The target was a type II toxin-antitoxin system RelE/ParE family toxin from Duganella.

Target sequence: MTWHPDALADVARLHQFLSQSSPAAARRGAAAIIKAANKIIRTPHLGTPCAEFREWPAKFGKRAYVLRYFILDNGDVLITRVWHSREQKPI

Starting nanobody, numbered sequentially: QVQLVESGGALVQPGGSLRLSCAASGFPLLLADMRWYRQAPGKEREWVAGMKPLSDSASYEDSVKGRFTISRDDARNTVYLQMNSLKPEDTAVYYCNVEYRGDYWGQGTQVTVSS

A model of the two together, with the target as the first chain:
Amino acid sequence: MTWHPDALADVARLHQFLSQSSPAAARRGAAAIIKAANKIIRTPHLGTPCAEFREWPAKFGKRAYVLRYFILDNGDVLITRVWHSREQKPI
Amino acid sequence: QVQLVESGGALVQPGGSLRLSCAASGFPLLLADMRWYRQAPGKEREWVAGMKPLSDSASYEDSVKGRFTISRDDARNTVYLQMNSLKPEDTAVYYCNVEYRGDYWGQGTQVTVSS
């Protein structure tokens, strides 16, 4: 599993934003990302197809992040974007 | 695609200070177990400091406590080791180590503390 630079910036942005008001919720959100990434690697085809990529929710309490990923020709996973489920989906 | 690159190693006098950097690509450091190791000539590689994922908590080897500080910059995807009150026994090659779905090592950066 590899993370695109855009996904690295997304994770940093999301974590920083939530940390300003709730460090505990920010930690739970980041833990949810780890859990979702682990599930994606075990069963990458279970993610919801969306055009040429797949999407997987990372739920934490009443919140969720969404991971966007591709399954490469060799079966490896590339995480391309991460956003909050209430945000406008990135292009 | 996963890479770690250490920098900041130099020759310094005893009592001096130095900041090491480890820039990561291909994974978010925030989600990883991050560690600094060092290897002095003729010795085995030893753990120096660590920072668990998702935590502000850091841990240190006893001989560096109070002198060294590990930190993380999430926007730059970079971990730092601030080294103060340097001693000749701190002379080593310093390695960044990350555990994230596998064990990753940088190439190391040389720190030399000498008069």

All structures and outcomes below were computed, and none was tested experimentally.

## Mutant 1

L30F with L31F, both in CDR1, was expected to reduce affinity greatly. Phe30 lay against target His15, as leucine had. Phe31 kept leucine's hydrophobic contacts with target Trp3, Ala30, Ile33 and Ile34 and added Val11. These contacts did not explain the decline.

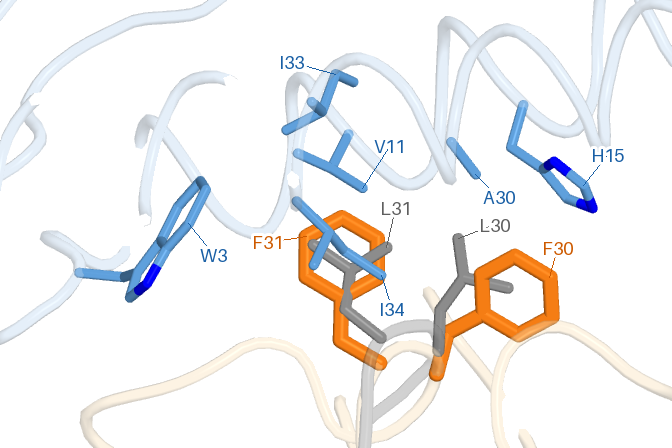
L30F and L31F near target Trp3, His15 and Ile34, with old side chains gray, new ones orange and target residues blue. Dashes in these pictures mark polar contacts in a single prediction; the text counts only contacts that most of the models share.

## Mutant 2

P28F in CDR1 with Y100L in CDR3 was expected to reduce affinity sharply. Pro28 had rested on target Trp3 and Leu8, while Tyr100 hydrogen-bonded to Trp3. The mutant had no reliable pose, perhaps because it lost both proline's rigidity and tyrosine's hydroxyl.

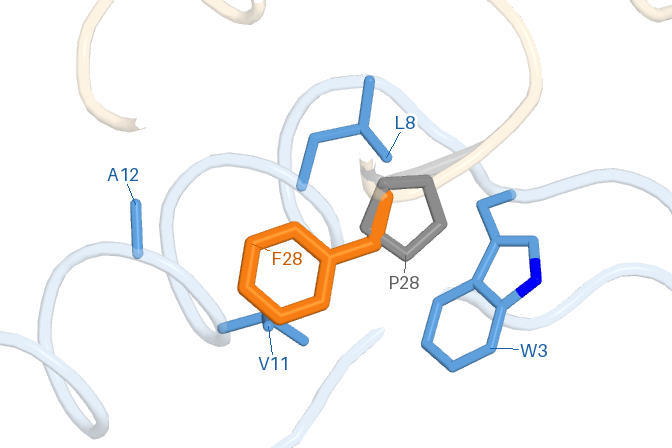
P28F laid onto the earlier pose, beside target Trp3 and Leu8.

## Mutant 3

L30Q with L31V was expected to reduce affinity. The nanobody bound differently, with polar Gln30 only grazing target His15 and Ala30. Val31 met target Val11 and Ala12 instead of the patch around Ile33 and Ile34, possibly being too short to fill it.

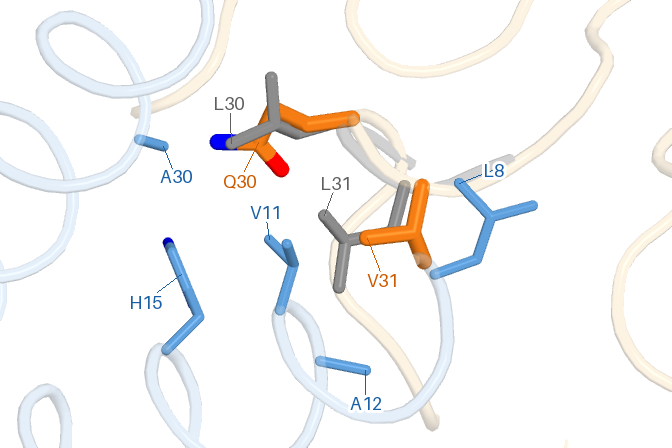
L31V and L30Q near target Val11, Ala12 and His15, with the old binder laid onto the new pose.

## Mutant 4

L54P in CDR2 with E99R in CDR3 was expected to enhance affinity, and this became the running best. Leu54 had covered target Ala30, Ala31 and Ile34, whereas Pro54 lay against Arg27. Binder position 99 reversed its charge but made no lasting target contact in either form, so the source of the gain was unclear.

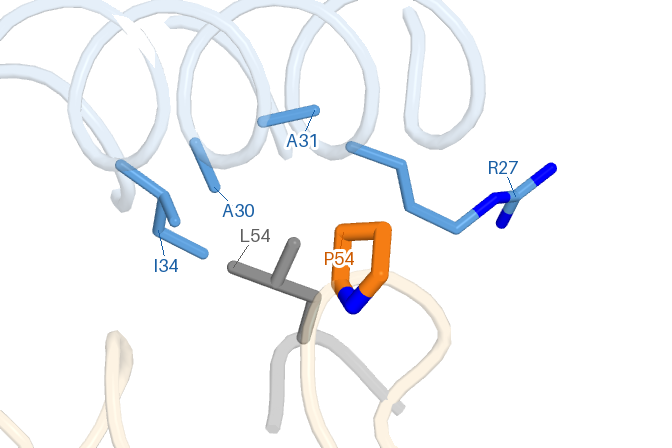
L54P beside target Arg27, Ala30, Ala31 and Ile34.

## Mutant 5

Combining L31F with Y100G was expected to reduce affinity severely. No dependable pose remained to replace Leu31's hydrophobic packing and Tyr100's hydrogen bond to target Trp3. Glycine may have loosened CDR3, although the edits were not separated.

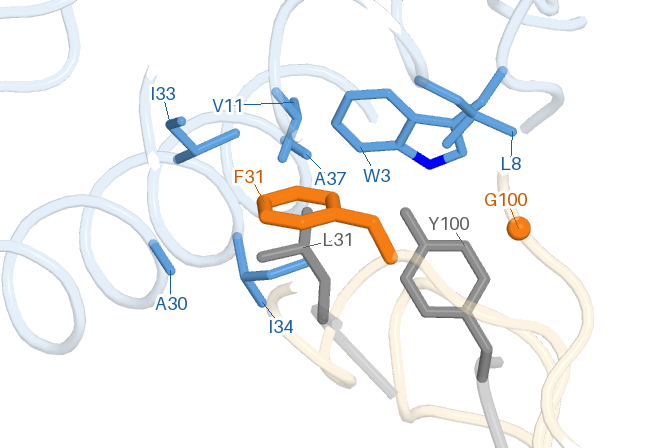
L31F and Y100G near target Trp3, Ile33 and Ile34.

## Mutant 6

For P28I with the CDR3 edit R101K, a large reduction in affinity was expected. Pro28 had touched target Trp3 and Leu8, and Arg101 had touched Ile41, but the mutant could not be placed confidently. Retaining hydrophobicity at one position and charge at the other was apparently insufficient.

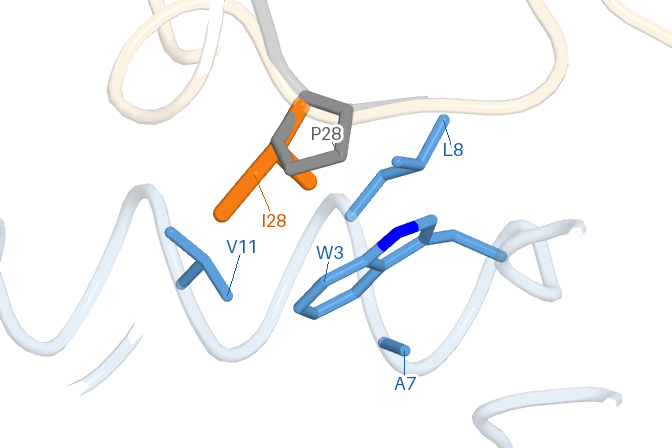
P28I laid onto the earlier pose, near target Trp3, Leu8 and Val11.

## Mutant 7

P54G with Y100L was expected to reduce affinity greatly. The pose shifted, and binder Leu31 picked up target Val11. Gly54 lost proline's contact with target Arg27 and only brushed Ile34, while Leu100 traded the hydrogen bond to Trp3 for packing against Leu8. These new contacts seemed a poor substitute.

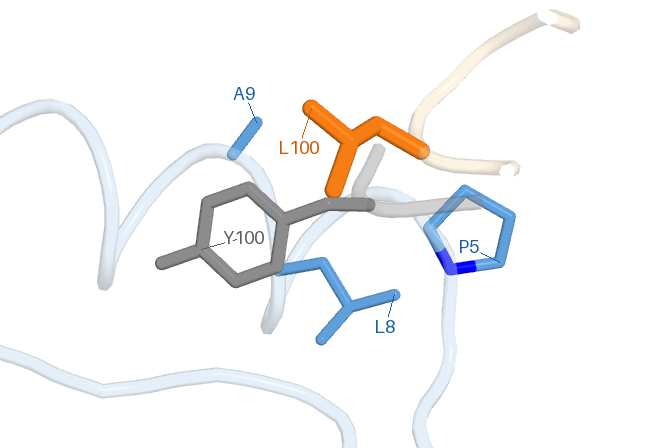
Y100L near target Pro5, Leu8 and Ala9, with the old binder laid onto the new pose.

## Mutant 8

L31F with P54L was expected to enhance affinity, and both edits entered the running best. Phe31 added target Val11 to leucine's contacts, and the restored Leu54 left Arg27 for Ala30, Ala31 and Ile34. Binder Pro28 gained contact with Val11 as Leu30 lost it. Fuller coverage of the hydrophobic patch plausibly helped. In hindsight, the partner edits were likelier culprits than Phe31 in mutants 1 and 5.

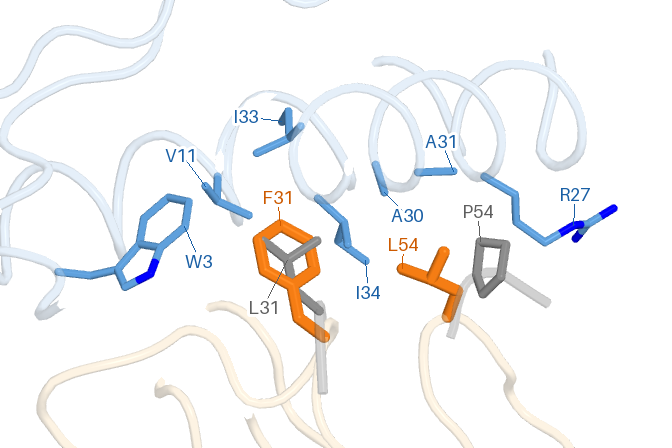
L31F and P54L near target Trp3, Val11, Ala30 and Ile34.

## Mutant 9

A steep reduction in affinity was expected from L54V with R101F. The shorter Val54 kept target Ala30 and Ala31 and made a backbone hydrogen bond to Arg27, but lost Ile34. Arg101 had hydrogen-bonded to target Asn38 and leaned on Ile41. Phe101, whose side chain cannot donate that bond, lay against Trp3 and Leu8 instead.

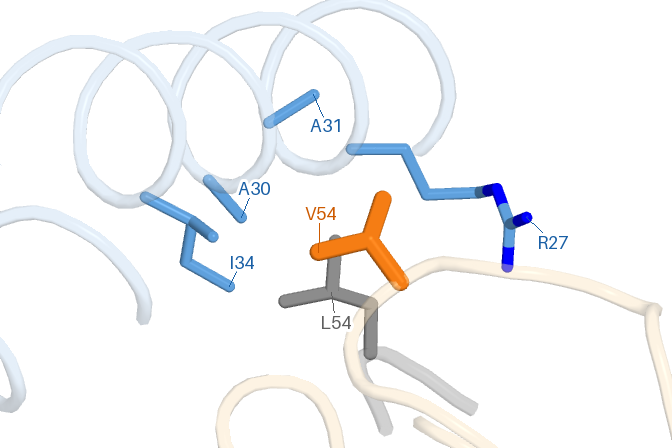
L54V beside target Arg27, Ala30, Ala31 and Ile34.

## Mutant 10

F27Y with F31M, both in CDR1, was expected to leave affinity essentially unchanged and was not retained. Phe27 had skimmed target Trp3 and Leu8, whereas Tyr27 settled against Trp3. Met31 held target Trp3, Ile33 and Ile34 but lost Val11 and Ala30. Binder Gln1 gained a backbone hydrogen bond to target Thr2, and Tyr100 lost its bond to Trp3. Gains and losses may have cancelled.

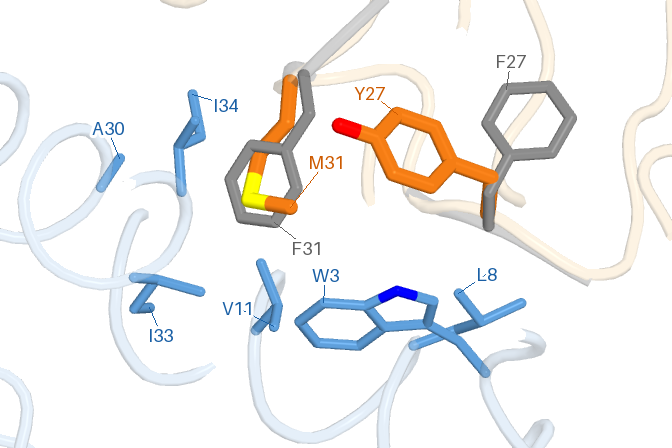
F31M and F27Y near target Trp3, Ile33 and Ile34.

## Mutant 11

G26T, P28Y and R101K together were expected to reduce affinity greatly. Gly26, in CDR1, had formed a main-chain hydrogen bond with the backbone of target Trp3. In the mutant's different pose, neither Thr26 nor Lys101 made lasting target contact, and Tyr28 lay at His15, away from proline's site on Trp3, Leu8 and Val11. The bulkier CDR1 residues may not have fitted there.

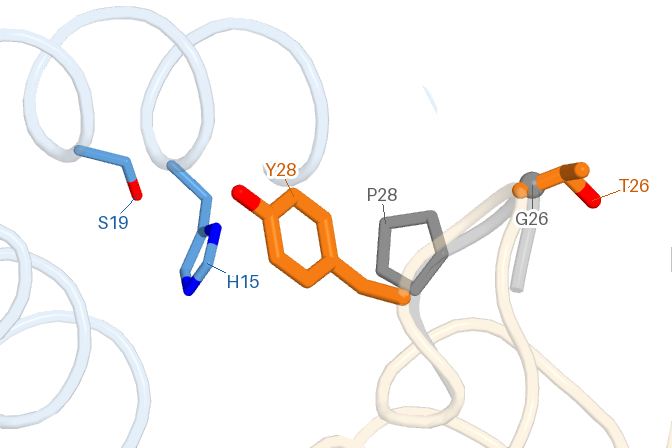
P28Y and G26T near target His15 and Ser19, with the old binder laid onto the new pose.

## Mutant 12

L54P with R101E was expected to reduce affinity sharply. Pro54 again exchanged the hydrophobic patch for target Arg27. Glu101 lost the hydrogen bond to target Asn38 and only grazed Met1 and Ile41. Since mutant 4 had tolerated Pro54, the shorter, oppositely charged glutamate was the likelier cause.

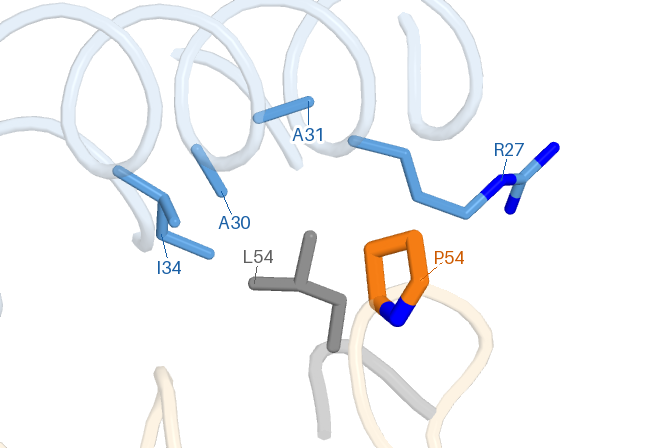
L54P near target Arg27, Ala30 and Ile34.

## Mutant 13

With G26T, P28L and L30I, affinity was expected to fall greatly. The original residues had supplied the backbone bond to target Trp3 and packing from Trp3 to His15, but no credible pose emerged for the mutant. Replacing both glycine and proline may have reshaped CDR1.

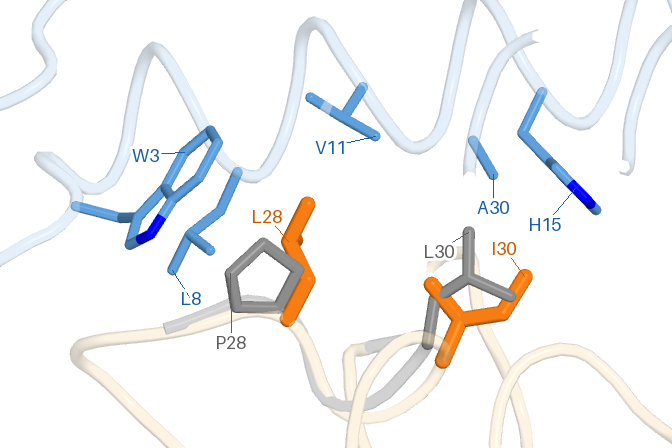
P28L and L30I near target Trp3, Leu8, Val11 and His15.

## Mutant 14

F27Y with F31E was expected to reduce affinity severely. Tyr27 moved to target Ile34, and Glu31 kept only Ala30 and Ile34. Binder Gln1 gained a backbone bond to target Thr2, but Pro28 lost Val11, Leu54 lost Ile34, and Tyr100 lost its bond to Trp3. Mutant 10 also carried Tyr27 and differed chiefly in having methionine at 31, suggesting that the hydrophobic patch disfavored a carboxylate.

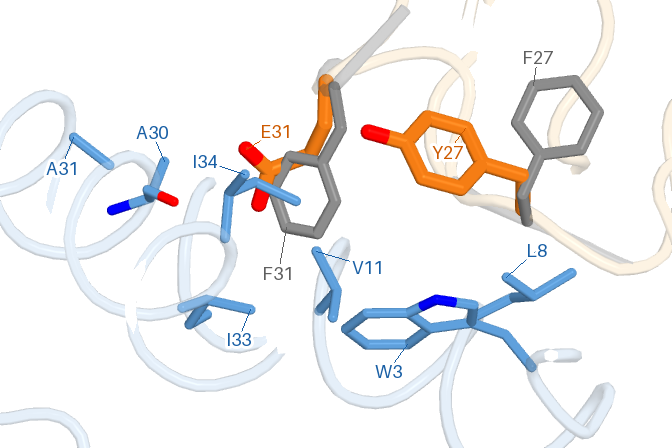
F31E and F27Y near target Trp3, Ala30 and Ile34.

## Mutant 15

G26A with R101W was expected to reduce affinity greatly. Ala26 preserved the backbone bond to target Trp3. Trp101 kept arginine's contacts with target Asn38 and Ile41 and added Met1, Trp3 and Ala37. Binder Tyr100 lost its hydrogen bond, but that had been tolerated in mutant 10, so the contacts did not account for the result.

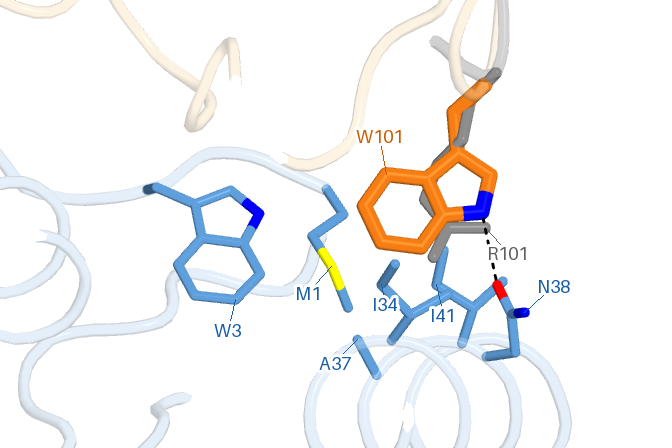
R101W among target Met1, Trp3, Ala37, Asn38 and Ile41.

## Mutant 16

A32G and M34I in CDR1, with A58G in CDR2, were expected to enhance affinity, and all three joined the running best. None of these binder positions made steady target contact before or after. An indirect effect on loop shape was possible, but no single edit could be credited.

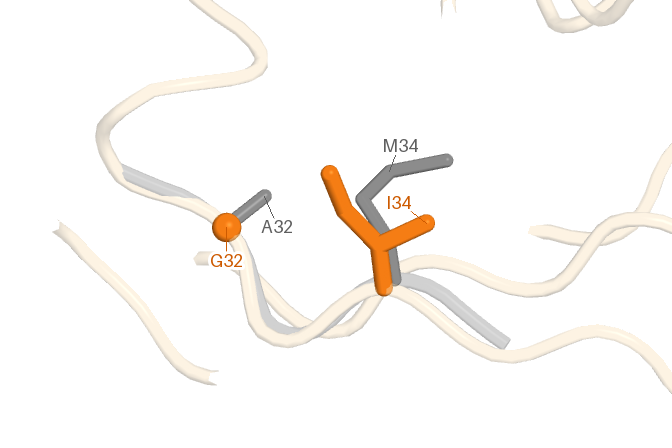
A32G and M34I, with no target residue close enough to be drawn.

## Mutant 17

F27Q, P28Y and F31N were expected to reduce affinity sharply, and no reliable pose was found. Polar amides replaced Phe27, which had skimmed target Trp3 and Leu8, and Phe31, which had covered the hydrophobic patch. The loss of these rings and of Pro28 probably removed much of CDR1's nonpolar fit.

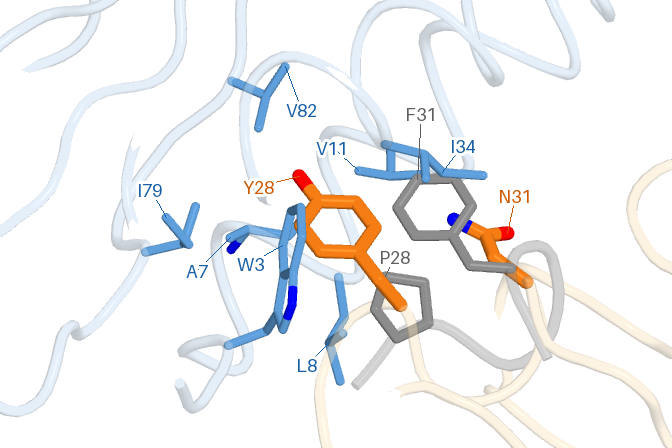
F31N and P28Y laid onto the earlier pose, near target Trp3, Leu8, Val11 and Ile34.

## Mutant 18

A large reduction in affinity was expected for F27M, L30H and F31Y. The mutant could not be placed with confidence. Histidine replacing Leu30 at target His15, or a tyrosine hydroxyl entering the patch around Ile33 and Ile34, may have been unfavorable, but neither was separated from F27M.

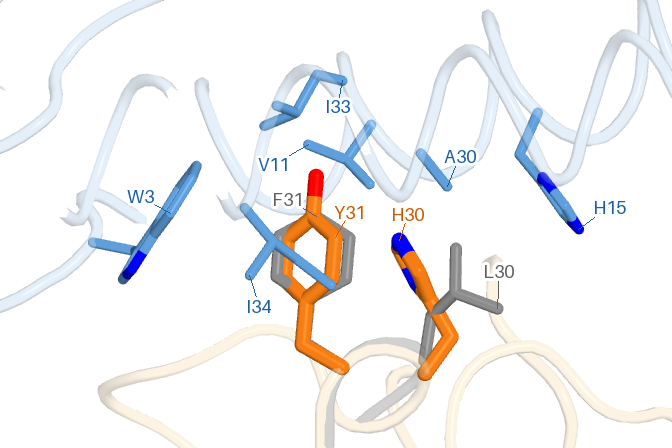
F31Y and L30H laid onto the earlier pose, near target His15, Ile33 and Ile34.

## Overall best and target preferences

Mutant 16 was the overall best, carrying L31F, A32G, M34I, A58G and E99R. Its modelled interface was confident, and it was expected to enhance affinity greatly over the starting nanobody.

Final sequence: QVQLVESGGALVQPGGSLRLSCAASGFPLLFGDIRWYRQAPGKEREWVAGMKPLSDSGSYEDSVKGRFTISRDDARNTVYLQMNSLKPEDTAVYYCNVRYRGDYWGQGTQVTVSS

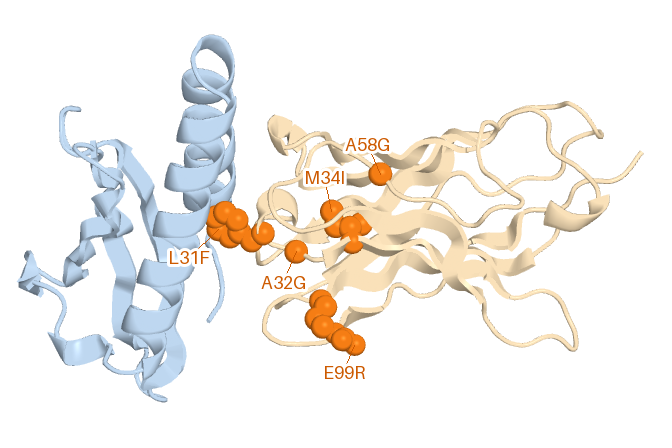
The final complex, with the target pale blue, the binder pale orange and side chains differing from the start as orange spheres.

The predictions favored a large nonpolar residue at binder position 31, covering target Trp3, Val11, Ala30, Ile33 and Ile34. Phenylalanine was retained there, and methionine was tolerated alongside Tyr27. Leucine at 54 extended this coverage to target Ala31, although proline was also accommodated. Binder Gly26 supplied a backbone bond to target Trp3, Pro28 fitted against Trp3, Leu8 and Val11, Leu30 met His15, and framework Asp74 lay against Ala12. In CDR3, the long Arg101 side chain both hydrogen-bonded to target Asn38 and rested on Ile41.

The predictions argued against polar or charged residues at binder position 31 and against replacing Gly26, Pro28, Leu30, Tyr100 or Arg101, even though Tyr100's hydrogen bond was not among the final contacts. These replacements always came with other edits, so their individual costs remained uncertain. Overall, the predictions favored preserving these residues and varying positions outside the contact surface, while extra bulk or added contacts alone were no assurance of improvement.